# Reading a Minibinder Interface on a DUF2757 Family Protein

A helical threonine sits at the heart of this binding site, surrounded by side chains from the binder's first and third helices. It belongs to the target, a DUF2757 family protein from Rhodococcus, whose sequence here may be just one domain. The binder is a 75-residue minibinder.

Target sequence: MSDNSYKLCHRCATAITNDDYSAFDFDNAEKAKEKAIDFVEKAGLIVIDVDETELRGSCDACGEDFDGPGHTAEPQ

Starting binder: MSEEAKEVHRLYQEEKKKSMMKVEEELAKKGLEFTEEIKKEVKKELVKEMEKYIKKNYPNSPDALKVLDFIIKRN

Folding the sequences together gives this model.
């Protein structure tokens, strides 16, 4: 059963909220940046929970695996 | 996240999109490039307006202030 929510790593959550992908440039993560931008184009406006929560898996925006603090988000 | 915080986050995203589109159109009319430095300035002004909005409309909401902190720290 889908809960209509996304799991985002912190880098993607902040980049999407602020439309500032410079952290990807600093990390030399061009592929992850491209995936995150594509995700935003397809998903449209999303509301990101600014409180961190423990998440495990692949980031829905950039596709990178993470295990630890992240952010949930909802489509609008 | 509370409904107040969701509304603040949503409003920021909507106003950011509107502001960026408006500035881009104005620059295009003048034949000017929409540089990253101009984008940073637009975001900086929007954050100031969001701070005023939140303090006026949600002065006692910790959740709304958390959204503001999230926006400020990453700009």

All structures and effects on binding are computational predictions, not measurements. Each step mutates the parent, meaning the best design so far.

## Step 1: K66Y

Binder K66, on helix 3, forms a salt bridge with target D51. Where does K66Y land relative to the parent?

Prediction: Below it. The variant has no reliable modelled placement. Tyrosine is neutral, so losing the charge pair is a likely cause.

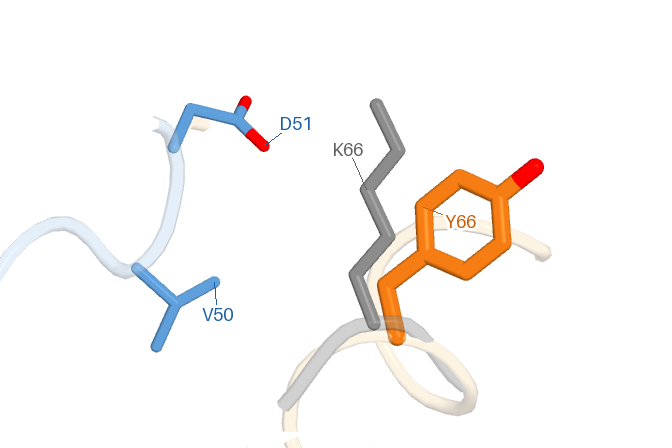
K66Y is shown with the old side chain in gray, the new one in orange, and target V50 and D51 in blue. The close-ups each come from a single predicted structure, whose polar contacts are dashed; the text goes by what most predictions agree on, which may be fewer bonds.

## Step 2: F70Y and R74E

On binder helix 3, F70 nestles among target A13, T14, T17, V50 and H71, while R74 rests against target T14 and N18. Is F70Y with R74E an improvement?

Prediction: No, it is a large setback, and the docking is uncertain. A buried hydroxyl or the reversed charge could be responsible, but the pair cannot separate them.

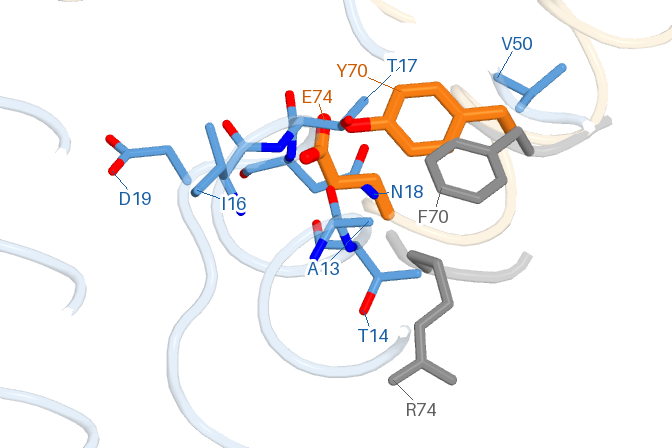
F70Y and R74E are overlaid on the parent's pose near target A13, T14, T17, N18 and V50.

## Step 3: K6L

Binder K6, on helix 1, lies against target V47 and forms a salt bridge with target E74. What happens to binding with K6L?

Prediction: Binding is expected to decrease, and no dependable arrangement emerges. Leucine can mimic lysine's hydrocarbon stem but not its charged tip, which suggests that the salt bridge matters.

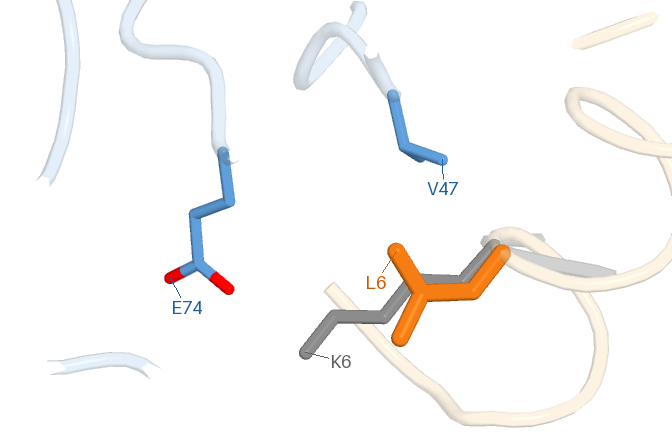
K6L appears beside target V47 and E74.

## Step 4: E14F

Binder E14, on helix 1, touches target L45. Where does E14F rank against the parent?

Prediction: On par, so the parent stays. Binder F14 makes no lasting target contact, and neighboring Q13 loses its packing against target L45. The ring apparently finds no hydrophobic surface to cover.

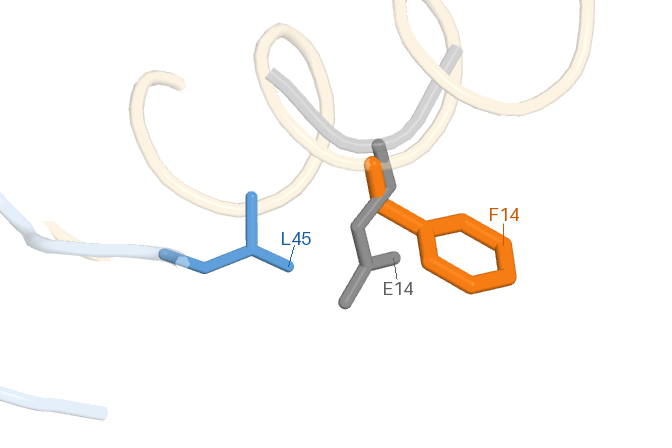
E14F is shown with target L45.

## Step 5: H9N and K43R

Binder H9, on helix 1, hydrogen-bonds to target T17 and leans on V47 and I48. Binder K43, on helix 2, bonds to the backbone of target N18 and D19. Does H9N with K43R improve on the parent?

Prediction: No, it falls behind, with its contacts unresolved. Asparagine can hydrogen-bond but may pack less well than histidine's ring. K43R could also contribute.

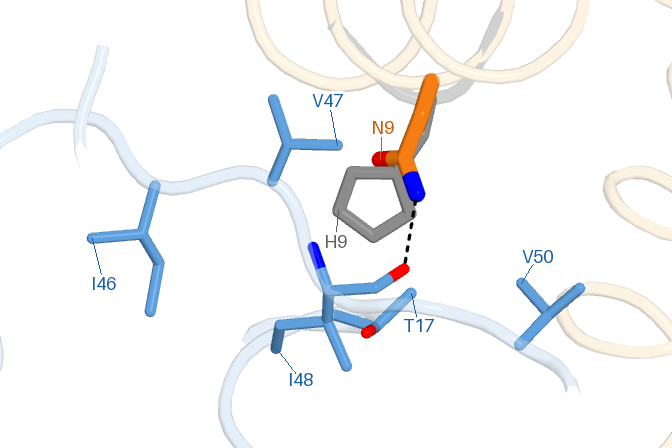
H9N is drawn among target T17, I46, V47, I48 and V50.

## Step 6: H9M and Q13D

Binder H9 spans target T17, V47 and I48. One turn along, binder Q13 bonds to the backbone of target T17 and touches L45. What happens to binding if H9M and Q13D come together?

Prediction: Computed binding decreases, and the binder's position is uncertain. Methionine lacks histidine's polar nitrogens, and aspartate lacks glutamine's hydrogen-bond donor, so either mutation might cost a bond.

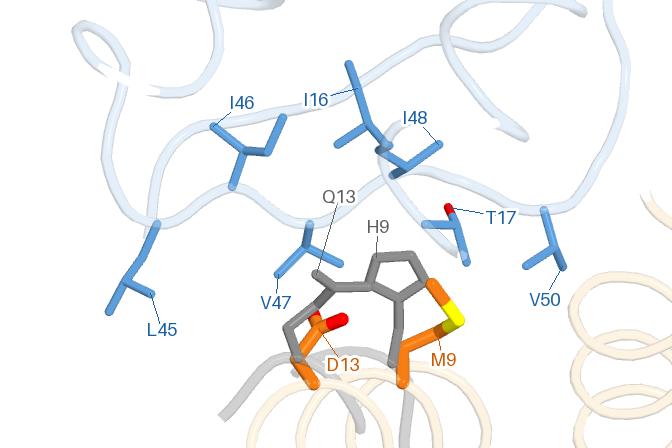
H9M and Q13D appear near target T17, L45, V47 and I48.

## Step 7: F70Q and R74Y

Binder F70 sits between the target's helix and its V50 and H71, with binder R74 against target T14 and N18. Where does F70Q with R74Y land?

Prediction: Far below the parent, without a trustworthy complex. A polar amide may be a poor substitute for a packed ring, although R74Y could share the blame.

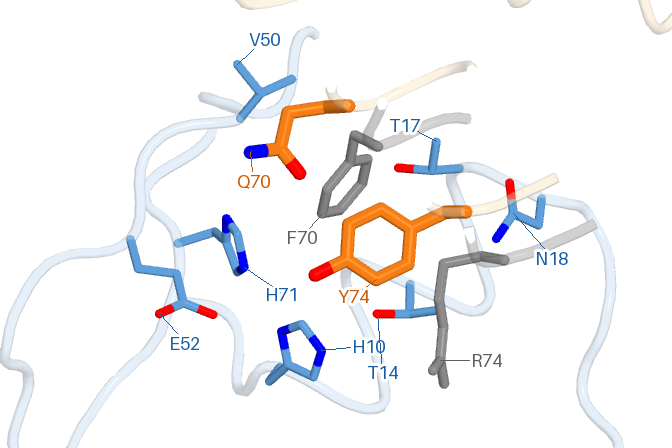
F70Q and R74Y are shown with target T14, T17, N18, V50 and H71.

## Step 8: H9R

Binder H9 combines a hydrogen bond to target T17 with packing against the target strand at V47 and I48. Is H9R an improvement?

Prediction: No, it ranks far lower, and no clear binding mode emerges. This lone mutation shows that the position matters in its own right. A compact polar ring may fit here in a way that long, charged arginine cannot, consistent with the asparagine and methionine variants.

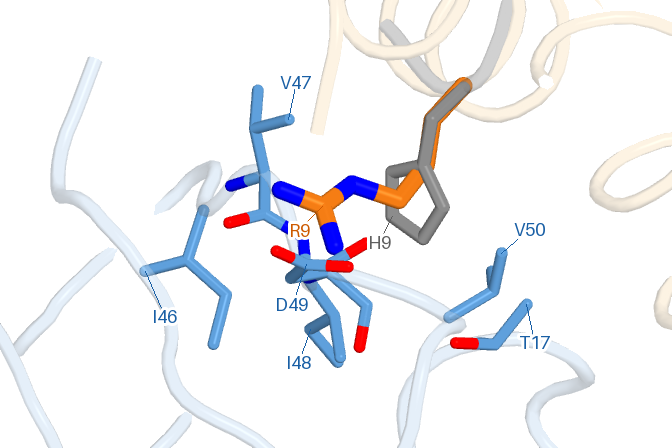
H9R is superimposed on the parent's pose beside target T17, V47, I48 and V50.

## Step 9: H9Q and E36H

Binder H9 contacts target T17, V47 and I48, whereas binder E36, on helix 2, has no regular partner on the target. What do H9Q and E36H do to binding?

Prediction: Binding is predicted to weaken, and the new contacts cannot be read reliably. H9Q is the likelier cause because it removes a ring from the interface, but an indirect effect of E36H remains possible.

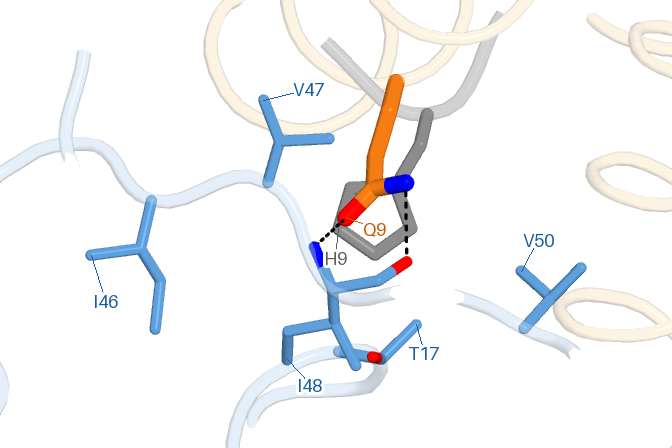
H9Q is shown among target T17, I46, V47, I48 and V50.

## Step 10: F70V

The ring of binder F70 meets target A13, T14, T17, V50 and H71. Where does F70V stand relative to the parent?

Prediction: Far below it, with no secure placement. Valine is hydrophobic but much smaller, so it probably leaves much of this patch uncovered.

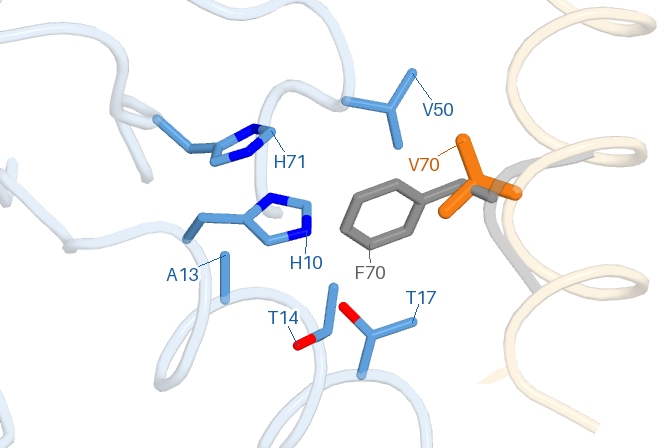
F70V is overlaid on the parent's pose with target H10, A13, T14, T17, V50 and H71.

## Step 11: F70I

Binder F70 reaches from target A13, T14 and T17 across to V50 and H71. Is F70I an improvement over the parent?

Prediction: No, it is much worse, and the docking remains doubtful. Being one carbon larger than valine is evidently not enough. The patch seems to favor phenylalanine's broad, flat shape over hydrophobicity alone.

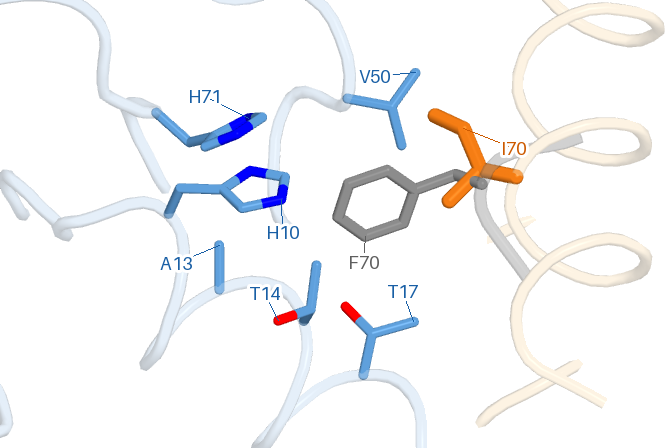
F70I is laid onto the parent's pose among target H10, A13, T14, T17, V50 and H71.

## Step 12: K16R

Binder K16, on helix 1, hydrogen-bonds to the backbone of target I16 and T17 and lies against D19. What happens to binding with K16R?

Prediction: Modelled binding increases greatly, and this variant becomes the parent. Binder R16 keeps the bond to target T17, drops the one to I16, and packs against N18 and D19. Its broad, positive guanidinium group may suit the exposed carbonyls at the end of the target helix and the nearby acid.

Other contacts shift too. Binder Q13 moves its bond from the backbone of target T17 to that of I46, binder R10 meets target L45, and binder I71 gains a backbone hydrogen bond with target N18. Binder K43 loses its bond to the target N18 backbone, and binder R74 leaves target T14.

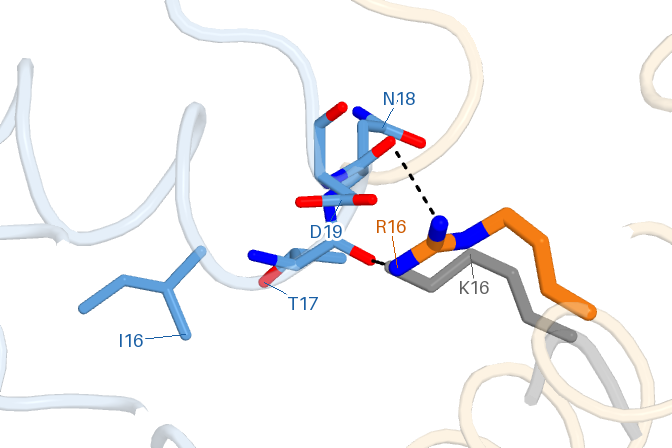
K16R appears beside target I16, T17, N18 and D19.

## Step 13: Q13W

In the new parent, binder Q13 touches target L45 and bonds to the backbone of target I46. Where does Q13W land?

Prediction: Far below the parent, and no credible placement is found. Tryptophan is probably too bulky for a space where a slim amide reaches the target backbone.

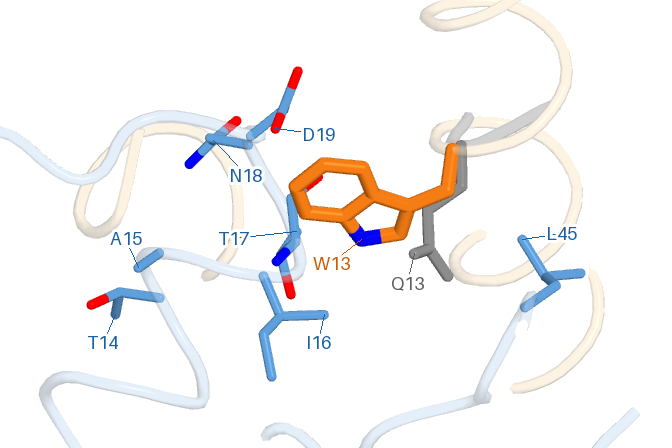
Q13W is overlaid on the parent's pose near target I16, T17, N18, D19 and L45.

## Step 14: E14T

Binder E14 now only grazes target L45 and Q76. Is E14T an improvement?

Prediction: No, it is on par and is not carried forward. The threonine has no persistent target contact. Together with E14F, this suggests a peripheral position that contributes little.

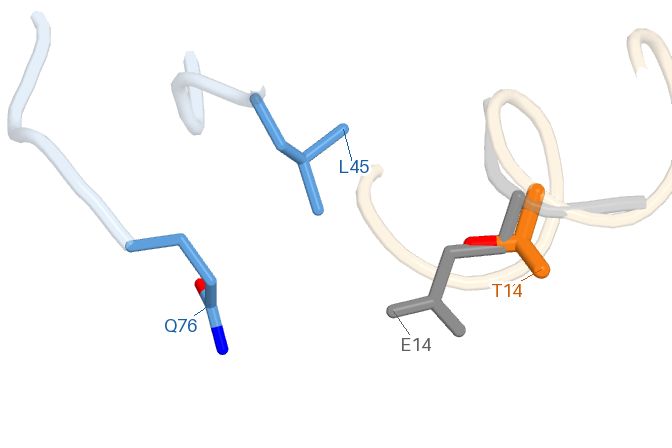
E14T is drawn with target L45 and Q76.

## Step 15: K43R and F70L

Binder K43 hydrogen-bonds to target N18, and binder F70 still covers target A13, T14, T17, V50 and H71. How does binding respond to K43R with F70L?

Prediction: Binding is expected to drop sharply, and the complex is poorly defined. Loss of the ring would fit the valine and isoleucine results, though K43R is not tested alone here.

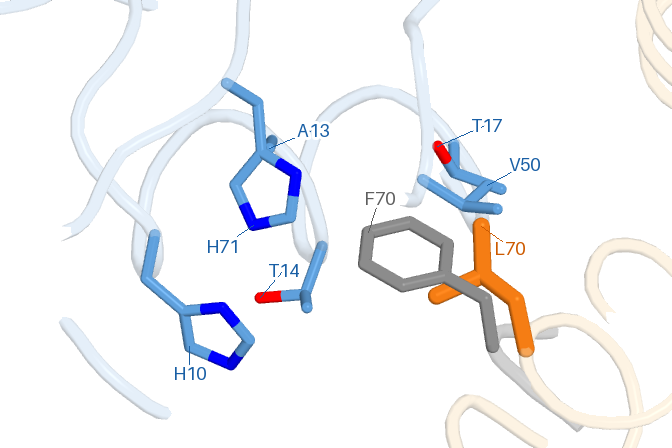
F70L is superimposed on the parent's pose with target H10, A13, T14, T17, V50 and H71.

## Step 16: E14L and F70E

Binder E14 brushes target L45 and Q76, while binder F70 fills the patch around target A13 and V50. Where does E14L with F70E rank?

Prediction: Far below the parent, with no dependable contacts to inspect. Since binder position 14 tolerates other mutations, the likelier cause is putting a carboxylate where a nonpolar ring was packed.

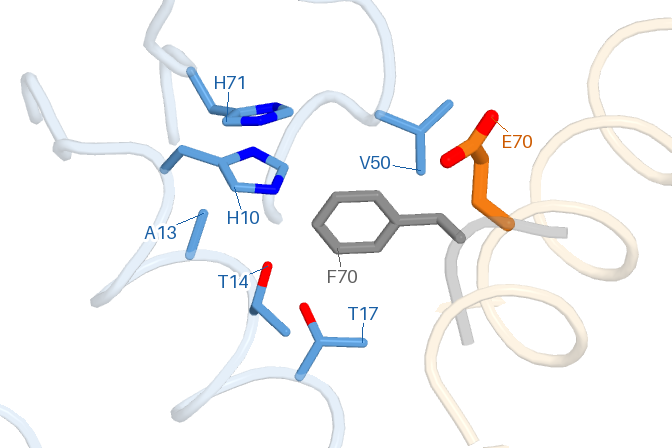
F70E is shown among target H10, A13, T14, T17, V50 and H71.

## Step 17: L65Y and R74N

In this parent, neither L65 nor R74, both on binder helix 3, keeps steady contact with the target. Is L65Y with R74N an improvement?

Prediction: Yes, it ranks higher, and both mutations are kept. Binder N74 packs against target T14 and makes a backbone hydrogen bond with N18, while binder Y65 has no lasting target contact. Elsewhere, binder M1 gains packing against target V47, binder K66 against target D51, and binder K43 regains its bond to the target N18 backbone.

The shorter asparagine may let helix 3 settle against the target, but neither mutation can be credited alone.

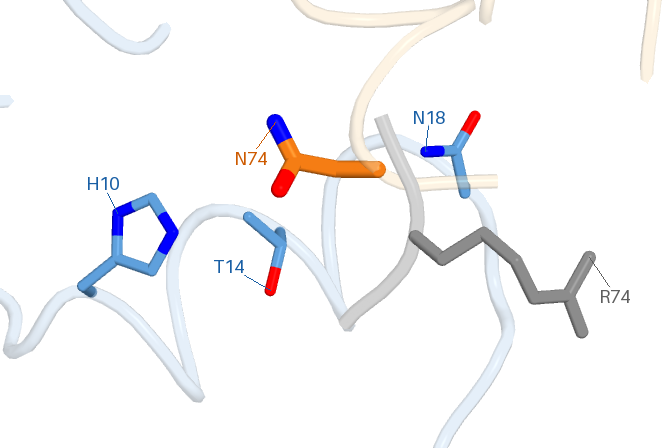
R74N appears beside target H10, T14 and N18.

## The resulting design

The best design overall carries K16R, L65Y and R74N. Its interface is confidently modelled, and its predicted binding ranks far above that of the start.

Final binder: MSEEAKEVHRLYQEERKKSMMKVEEELAKKGLEFTEEIKKEVKKELVKEMEKYIKKNYPNSPDAYKVLDFIIKNN

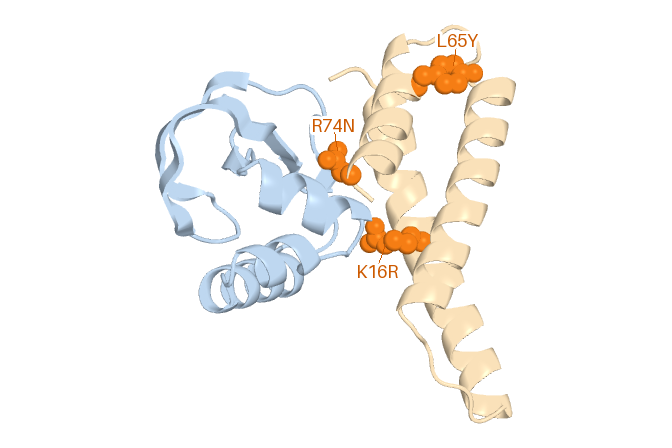
The final complex shows the target in pale blue and the binder in pale orange, with side chains that differ from the start as orange spheres.

## What this target wants from a binder

The predictions favor phenylalanine at binder position 70, against target A13, T14, T17, V50 and H71, and histidine at binder position 9, linking target T17 to V47 and I48. Around these anchors, they favor binder R16 at the end of the target helix, a slim Q13 that reaches the target backbone, and binder lysines at 6 and 66 opposite target E74 and D51. Binder N74 beside target T14 and N18 is favored when paired with Y65, while binder position 14 appears permissive.

The predictions argue against smaller aliphatic side chains at binder position 70, arginine at 9, tryptophan at 13, and giving up either salt bridge. The other replacements at 9 and 70 also fare poorly, although each comes with a second mutation.